Designing a nanobody against a PilZ domain-containing protein

The target, a PilZ domain-containing protein from Nitrospirota: MHFTIRPFRRIPLCCPVAYQVEQFEGFGMVWNVTPMGWRFSGDLPLRVGEVCSLTVTLPTHQEIYVAAAIVRWVRAEEYGVETLVIDAESREDLDQFLSEWTAEAPGADG

The starting nanobody: QVQLQESGGGLVQAGGSLRLSCAVSGSFFLGATYDWYRQAPGKQRELVASLKGLSRTKYADSVKGRFTITRDNAKNTVYLQMNSLKPEDTAVYYCHASGYILGGGLELYEYWGQGTQVTVSS

A model of the two together, with the target as the first chain:
Amino acid sequence: MHFTIRPFRRIPLCCPVAYQVEQFEGFGMVWNVTPMGWRFSGDLPLRVGEVCSLTVTLPTHQEIYVAAAIVRWVRAEEYGVETLVIDAESREDLDQFLSEWTAEAPGADG
Amino acid sequence: QVQLQESGGGLVQAGGSLRLSCAVSGSFFLGATYDWYRQAPGKQRELVASLKGLSRTKYADSVKGRFTITRDNAKNTVYLQMNSLKPEDTAVYYCHASGYILGGGLELYEYWGQGTQVTVSS
Repeated sequence: MHFTIRPFRRIPLCCPVAYQVEQFEGFGMVWNVTPMGWRFSGDLPLRVGEVCSLTVTLPTHQEIYVAAAIVRWVRAEEYGVETLVIDAESREDLDQFLSEWTAEAPGADG
Repeated sequence: QVQLQESGGGLVQAGGSLRLSCAVSGSFFLGATYDWYRQAPGKQRELVASLKGLSRTKYADSVKGRFTITRDNAKNTVYLQMNSLKPEDTAVYYCHASGYILGGGLELYEYWGQGTQVTVSS
């Protein structure tokens, strides 16, 4: 059985995230993830073009640290960010998570 | 604008413990990476411990299980707890902070402390 030929697939999640811009910190929830991006909501407002750091606790209890992500879009209190710099061990853990998790979540993101 | 000041170094007997502190003054970037480095006489500076984000840590093999890096964001301070100290741990210990900001593009920033001496006697 082959997955689709698309290079990435959005993975639905409900995971805690802490994120930071300069001296400010926000908390929220990640709703989906790809190898290069995150969709989340949170209590610290962000604007398109800002750079933040993220710490995400995956359902496997692994922590993923993204040293720099850029805000690509804002919709109400949800944010789409693109990974610019990610810790090497976090990259490895995230890639493994993505390869293993996809079959367990019915009702994929819309 | 960011300054790092180490404290807590000193002379201790082998098997003893010390806790180093790195007070961060000026703008404190909560998403920054904080590291401890050390440099022994006649040796190159080496990474001892790293704390990325809130809790992701990494340690040099020579200190694993003996040293612990932590942070207290309320006090703007990073710590290195050093247990079971050996004479080989004798060095100047440096605090280091790094992270990313937007300037004209994505820019890496780094700041170093001035160091604190740790001497472990036999």

The site is mostly strand surface, including target Val51, Thr55, Glu63, Tyr65, Ala68 and Val85. Loop residues Glu22, Gln23 and Asp87 and helix residues Glu89, Ser90 and Asp93 also contribute. All three of the nanobody's binding loops, CDR1 to CDR3, reach it. Numbering is sequential along each chain, with no antibody scheme. All structures and binding effects here are inferred by computation, not observed in experiments.

The first step, R56K+K58N in CDR2, increases predicted affinity. Binder Arg56 formed salt bridges with target Glu89 and Asp93 and hydrogen bonds with Ser90 and the Glu63 backbone. Lysine keeps the Glu89 and Glu63 links, while binder Asn58 replaces a salt bridge to target Glu89 with a hydrogen bond. Binder Leu54 also gains packing on target Ala18. With polar contacts lost, the gain has no obvious explanation. Both changes carry forward.

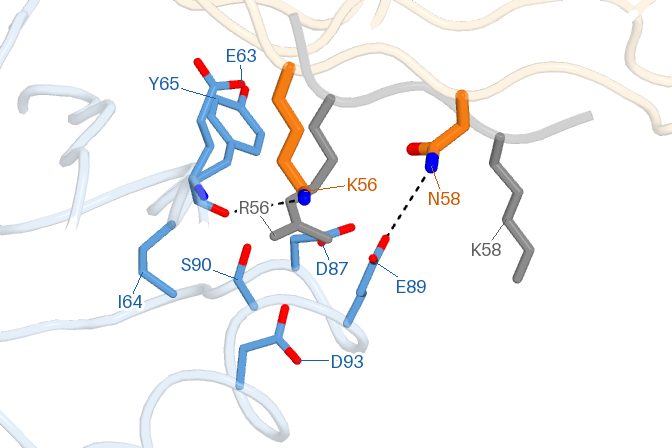
R56K+K58N near target Glu63, Glu89 and Asp93, with old side chains gray, new ones orange and target residues blue. Each close-up shows one of several predicted models, with close polar atoms joined by dashes; the discussion ignores those that don't recur across predictions.

Next, T33I+L54I is predicted to destabilize the complex greatly. In CDR1, binder Thr33 hydrogen-bonded to target Tyr65, which isoleucine, lacking a hydroxyl, only grazes. Binder Ile54 adds packing on target Glu25, but CDR1 rearranges: binder Phe29 and Leu30 lose their contacts with target Glu22. New contacts elsewhere in that loop apparently do not compensate.

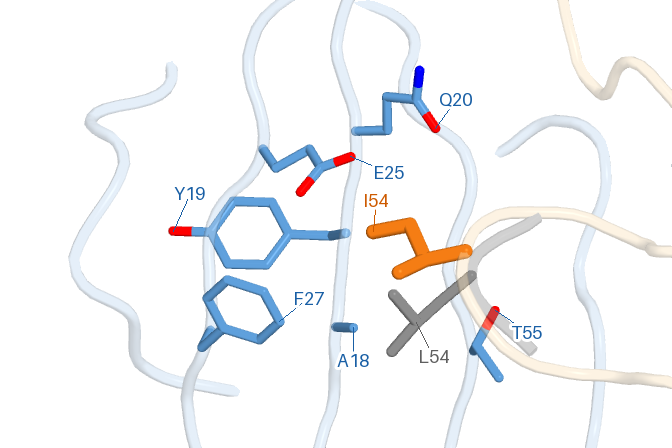
L54I beside target Ala18, Glu25 and Thr55.

With L30A+G31Y+G53Q+S55K, predicted affinity falls sharply, and no reliable binding arrangement emerges. Binder Leu30 had packed on target Gln20, Gln23, Phe24 and Glu25, and binder Ser55 had hydrogen-bonded to target Glu63. Both binder glycines lay near target Tyr65. Lost packing or crowding could be responsible.

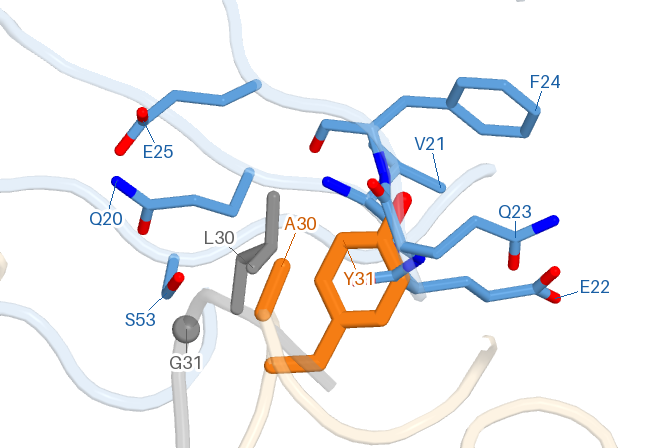
L30A and G31Y laid onto the earlier design's pose, near target Gln20, Gln23 and Glu25.

L54I+I101R leaves predicted affinity essentially unchanged. Binder Ile54 keeps leucine's packing on target Ala18 and adds Thr55, while binder position 101 in CDR3 makes no lasting contact either way. The pair is not kept, but its neutrality suggests that T33I contributed to the earlier loss.

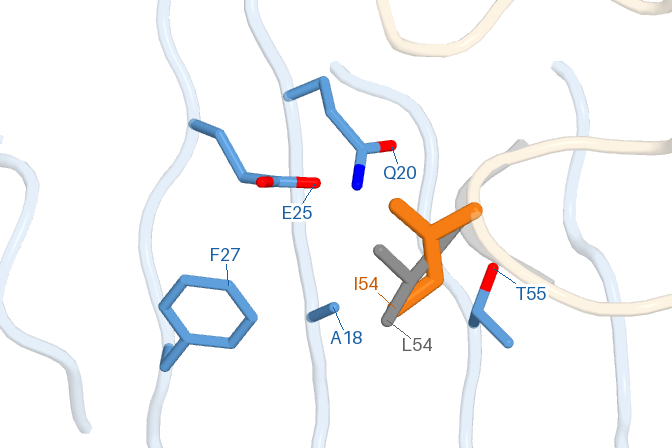
L54I near target Ala18 and Thr55.

The step L30P+T33I+L54I+I101R is predicted to stabilize the complex. Binder Pro30 retains packing on target Gln20, Gln23 and Glu25, though leucine's Phe24 contact and backbone hydrogen bond to Glu22 disappear. Binder Ile33 now packs on target Tyr65, Ile54 rests on target Ala18, Phe27 and Thr55, and Arg101 just brushes target Glu22. Proline restricts the backbone and may shape CDR1 to accommodate Ile33, although no variant isolates this. The combination becomes the best design so far.

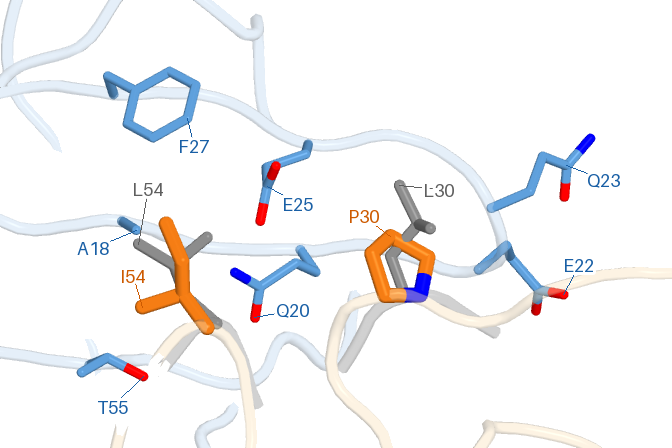
L30P and L54I among target Ala18, Gln20, Gln23, Glu25 and Thr55.

Predicted affinity decreases with S55G+K56R. Glycine removes the hydrogen bond from binder Ser55 to target Glu63. Binder Arg56 forms salt bridges with target Asp87 and Asp93 in place of lysine's bridge to Glu89. The lost hydroxyl, a looser backbone or arginine's different fit could each be at fault.

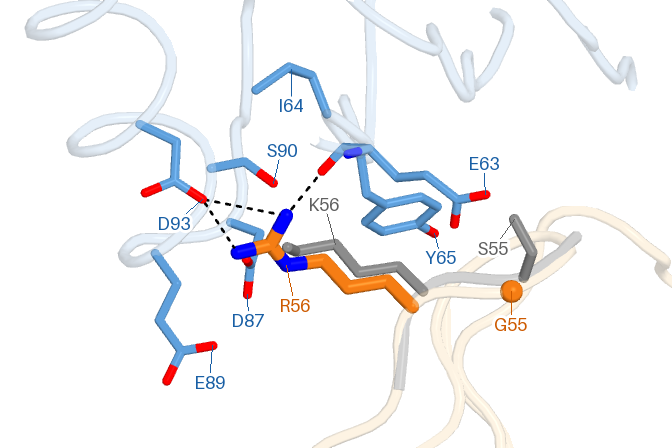
S55G+K56R near target Glu63, Asp87, Glu89 and Asp93.

P30E+S55P brings a large decrease in predicted affinity, leaving no dependable pose. Glutamate replaces the packing of binder Pro30 with a negative charge near target Glu22 and Glu25, which may repel it. Proline at binder position 55 has no hydroxyl to offer target Glu63.

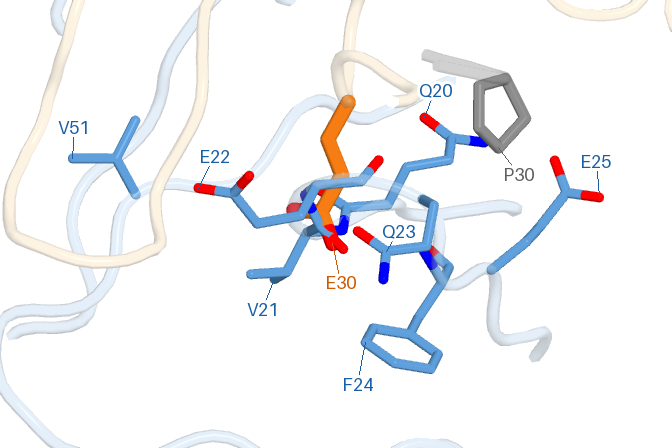
P30E laid onto the earlier design's pose, near target Glu22, Gln23 and Glu25.

K52E+G53A+I54M+N58S, all in CDR2, is predicted to destabilize the complex severely. The model cannot place this variant with confidence. Binder Lys52 had packed on target Tyr65 and formed a salt bridge with Asp87, so charge reversal is a plausible cause. However, binder position 53 also gains a side chain, and the packing residue Ile54 is replaced.

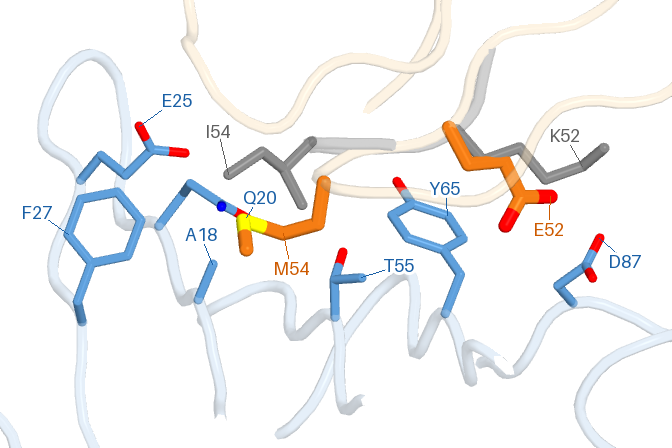
K52E and I54M laid onto the earlier design's pose, near target Thr55, Tyr65 and Asp87.

With G99H+Y109L in CDR3, predicted affinity increases. Neither binder position contacts the target consistently, before or after. In CDR2, however, binder Ile54 and Ser55 gain backbone hydrogen bonds to target Glu63, while Ile54 leaves target Ala18. The effect is presumably indirect, perhaps through loop shape. Both changes join the best design so far.

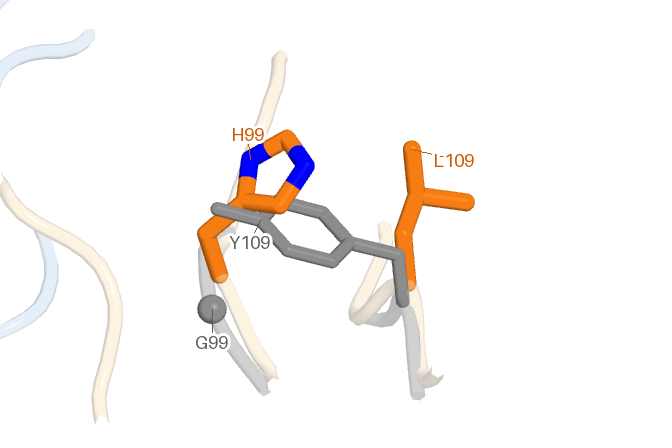
G99H+Y109L, with no target residue close enough to draw.

P30A+G53R+I54L+Y100F lowers predicted affinity steeply, and no convincing pose is found. Binder Tyr100 had packed on target Ala67, Ala68 and Val85, something phenylalanine could in principle preserve. Trimming binder Pro30, or fitting arginine where binder Gly53 skimmed target Thr55, Glu63 and Tyr65, seems more disruptive, but the effects cannot be separated.

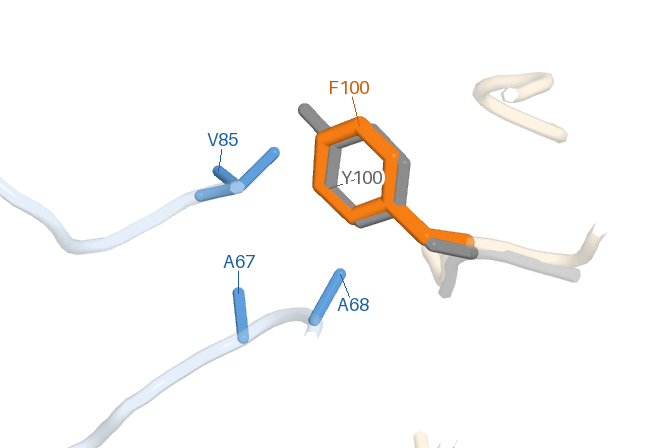
Y100F beside target Ala67, Ala68 and Val85.

Applied to the updated design, S55G+K56R is again predicted to destabilize the complex. Binder Arg56 adds a salt bridge with target Asp87 to those lysine now makes with Glu89 and Asp93. Meanwhile, binder positions 54 and 55 lose their hydrogen bonds to target Glu63. That network may matter more than an extra charge pair.

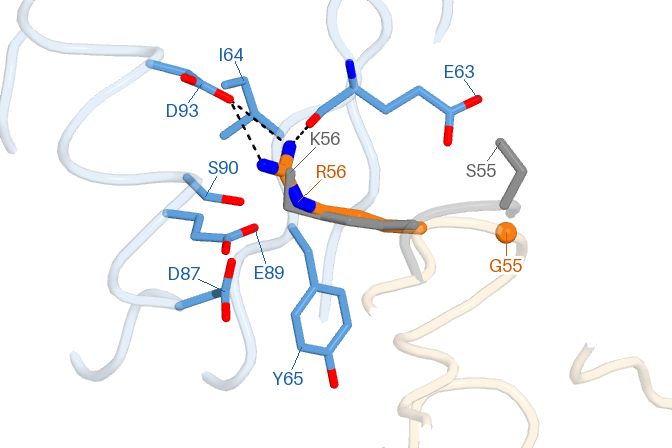
S55G+K56R beside target Glu63, Asp87, Glu89 and Asp93.

A large drop in predicted affinity follows G31I+I54L. Binder Leu54 preserves isoleucine's contacts with target Thr55 and Glu63. Binder Ile31 packs on target Ala18, Tyr19, Gln20, Ser53 and Tyr65, but its backbone hydrogen bond moves from Tyr65 to Gln20. Binder Pro30 loses target Gln20 and Gln23, suggesting that the added bulk displaces CDR1.

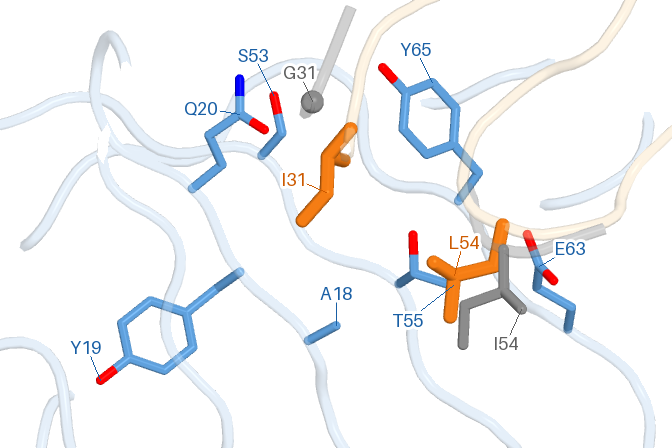
G31I+I54L among target Gln20, Thr55, Glu63 and Tyr65.

S55Y+L106Q is predicted to destabilize the complex substantially. The nanobody shifts, with binder Tyr55 packing on target Ala18, Thr55 and Glu63 where serine had hydrogen-bonded to Glu63. In CDR3, binder Leu106 had covered target Val51, Ala68 and Leu84, whereas glutamine packs only on Val85. A polar amide probably suits this hydrophobic patch poorly, though either change could drive the loss.

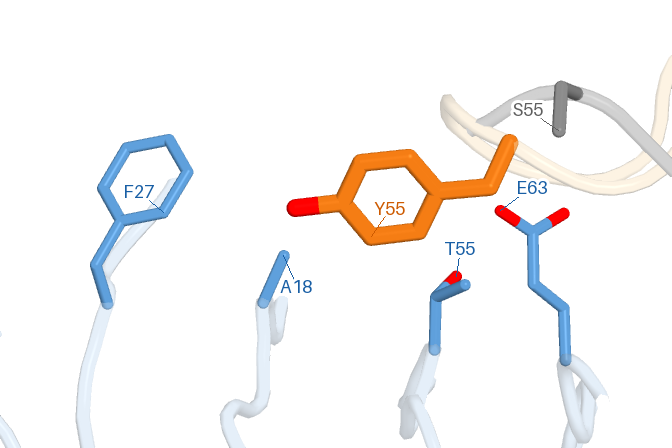
S55Y near target Ala18, Thr55 and Glu63.

For G31F+I33F+I54V+L102T, predicted affinity decreases greatly, with no trustworthy pose. Aromatic rings at binder positions 31 and 33 may crowd target Tyr65. The smaller binder residues Val54 and Thr102 also offer less surface for packing on target Thr55 and Val51, respectively.

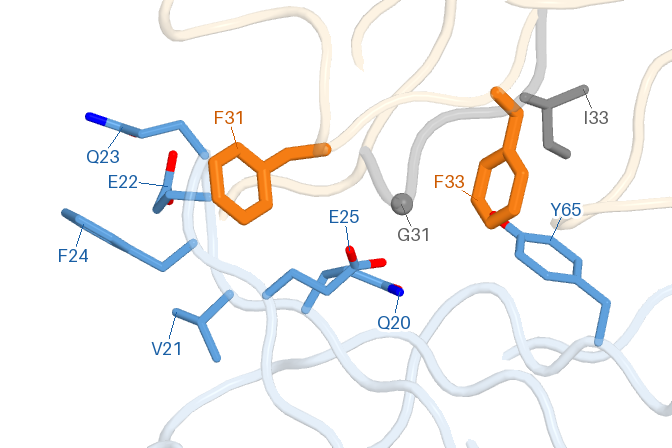
G31F and I33F laid onto the earlier design's pose, near target Gln20 and Tyr65.

I33V+G53V is predicted to destabilize the complex heavily, and the binding mode becomes uncertain. Valine shortens the side chain that binder Ile33 laid against target Tyr65. At binder position 53, it adds branched bulk where glycine may be needed for clearance or backbone geometry.

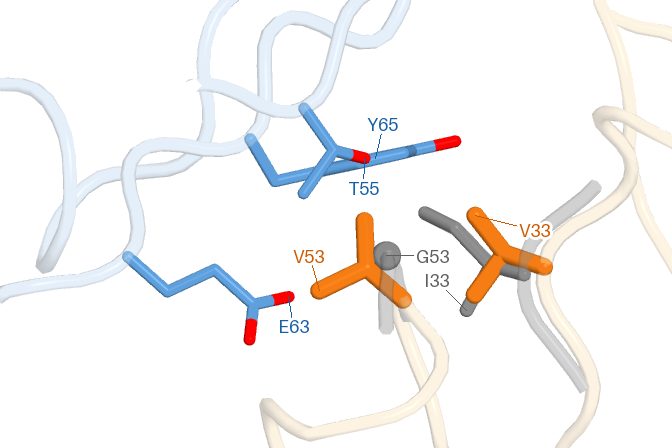
I33V+G53V laid onto the earlier design's pose, near target Thr55, Glu63 and Tyr65.

Under G31T+G53N, predicted affinity drops markedly, again without a credible pose. Binder Gly31 had hydrogen-bonded to target Tyr65 through its backbone, with binder Gly53 lying near the same residue. Even modest polar side chains seem hard to accommodate in combination here.

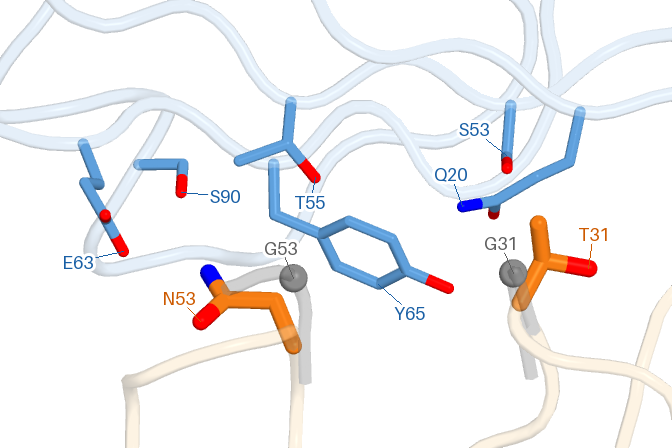
G31T+G53N near target Gln20, Thr55, Glu63 and Tyr65.

The best design overall carries L30P+T33I+L54I+R56K+K58N+G99H+I101R+Y109L. Its predicted affinity is far higher than that of the start, and its interface is modelled with confidence.

Its sequence: QVQLQESGGGLVQAGGSLRLSCAVSGSFFPGAIYDWYRQAPGKQRELVASLKGISKTNYADSVKGRFTITRDNAKNTVYLQMNSLKPEDTAVYYCHASHYRLGGGLELLEYWGQGTQVTVSS

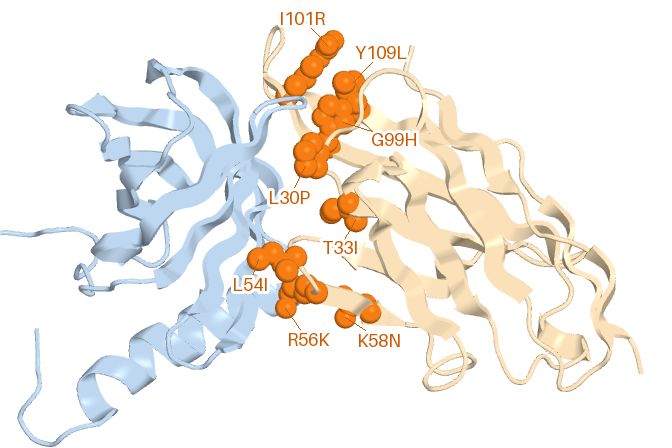
The final complex, with the target pale blue, the binder pale orange and side chains that differ from the start as orange spheres.

Against this target, the predictions favor a compact, largely nonpolar CDR1: binder Phe29 on target Glu22, Pro30 on target Gln20, Gln23 and Glu25, and Ile33 on target Tyr65. Ile33 is favored only in the company of Pro30 and the changes that came with it. In CDR2, they favor an aliphatic binder residue 54 on target Thr55, a small hydrogen-bonding Ser55 at target Glu63, and lysines at binder positions 52 and 56 facing target Asp87, Glu89 and Asp93. In CDR3, binder Tyr100, Leu102 and Leu106 supply hydrophobic cover for target Val51, Ala67, Ala68, Leu84 and Val85. Binder His99 and Leu109 appear to help indirectly as a pair.

The predictions also favor keeping glycine at binder positions 31 and 53, since every variant replacing either fares far worse, though always alongside other changes. With the same caveat, they argue against replacing binder Ser55, putting acidic residues at binder positions 30 or 52, and making binder positions 102 or 106 polar.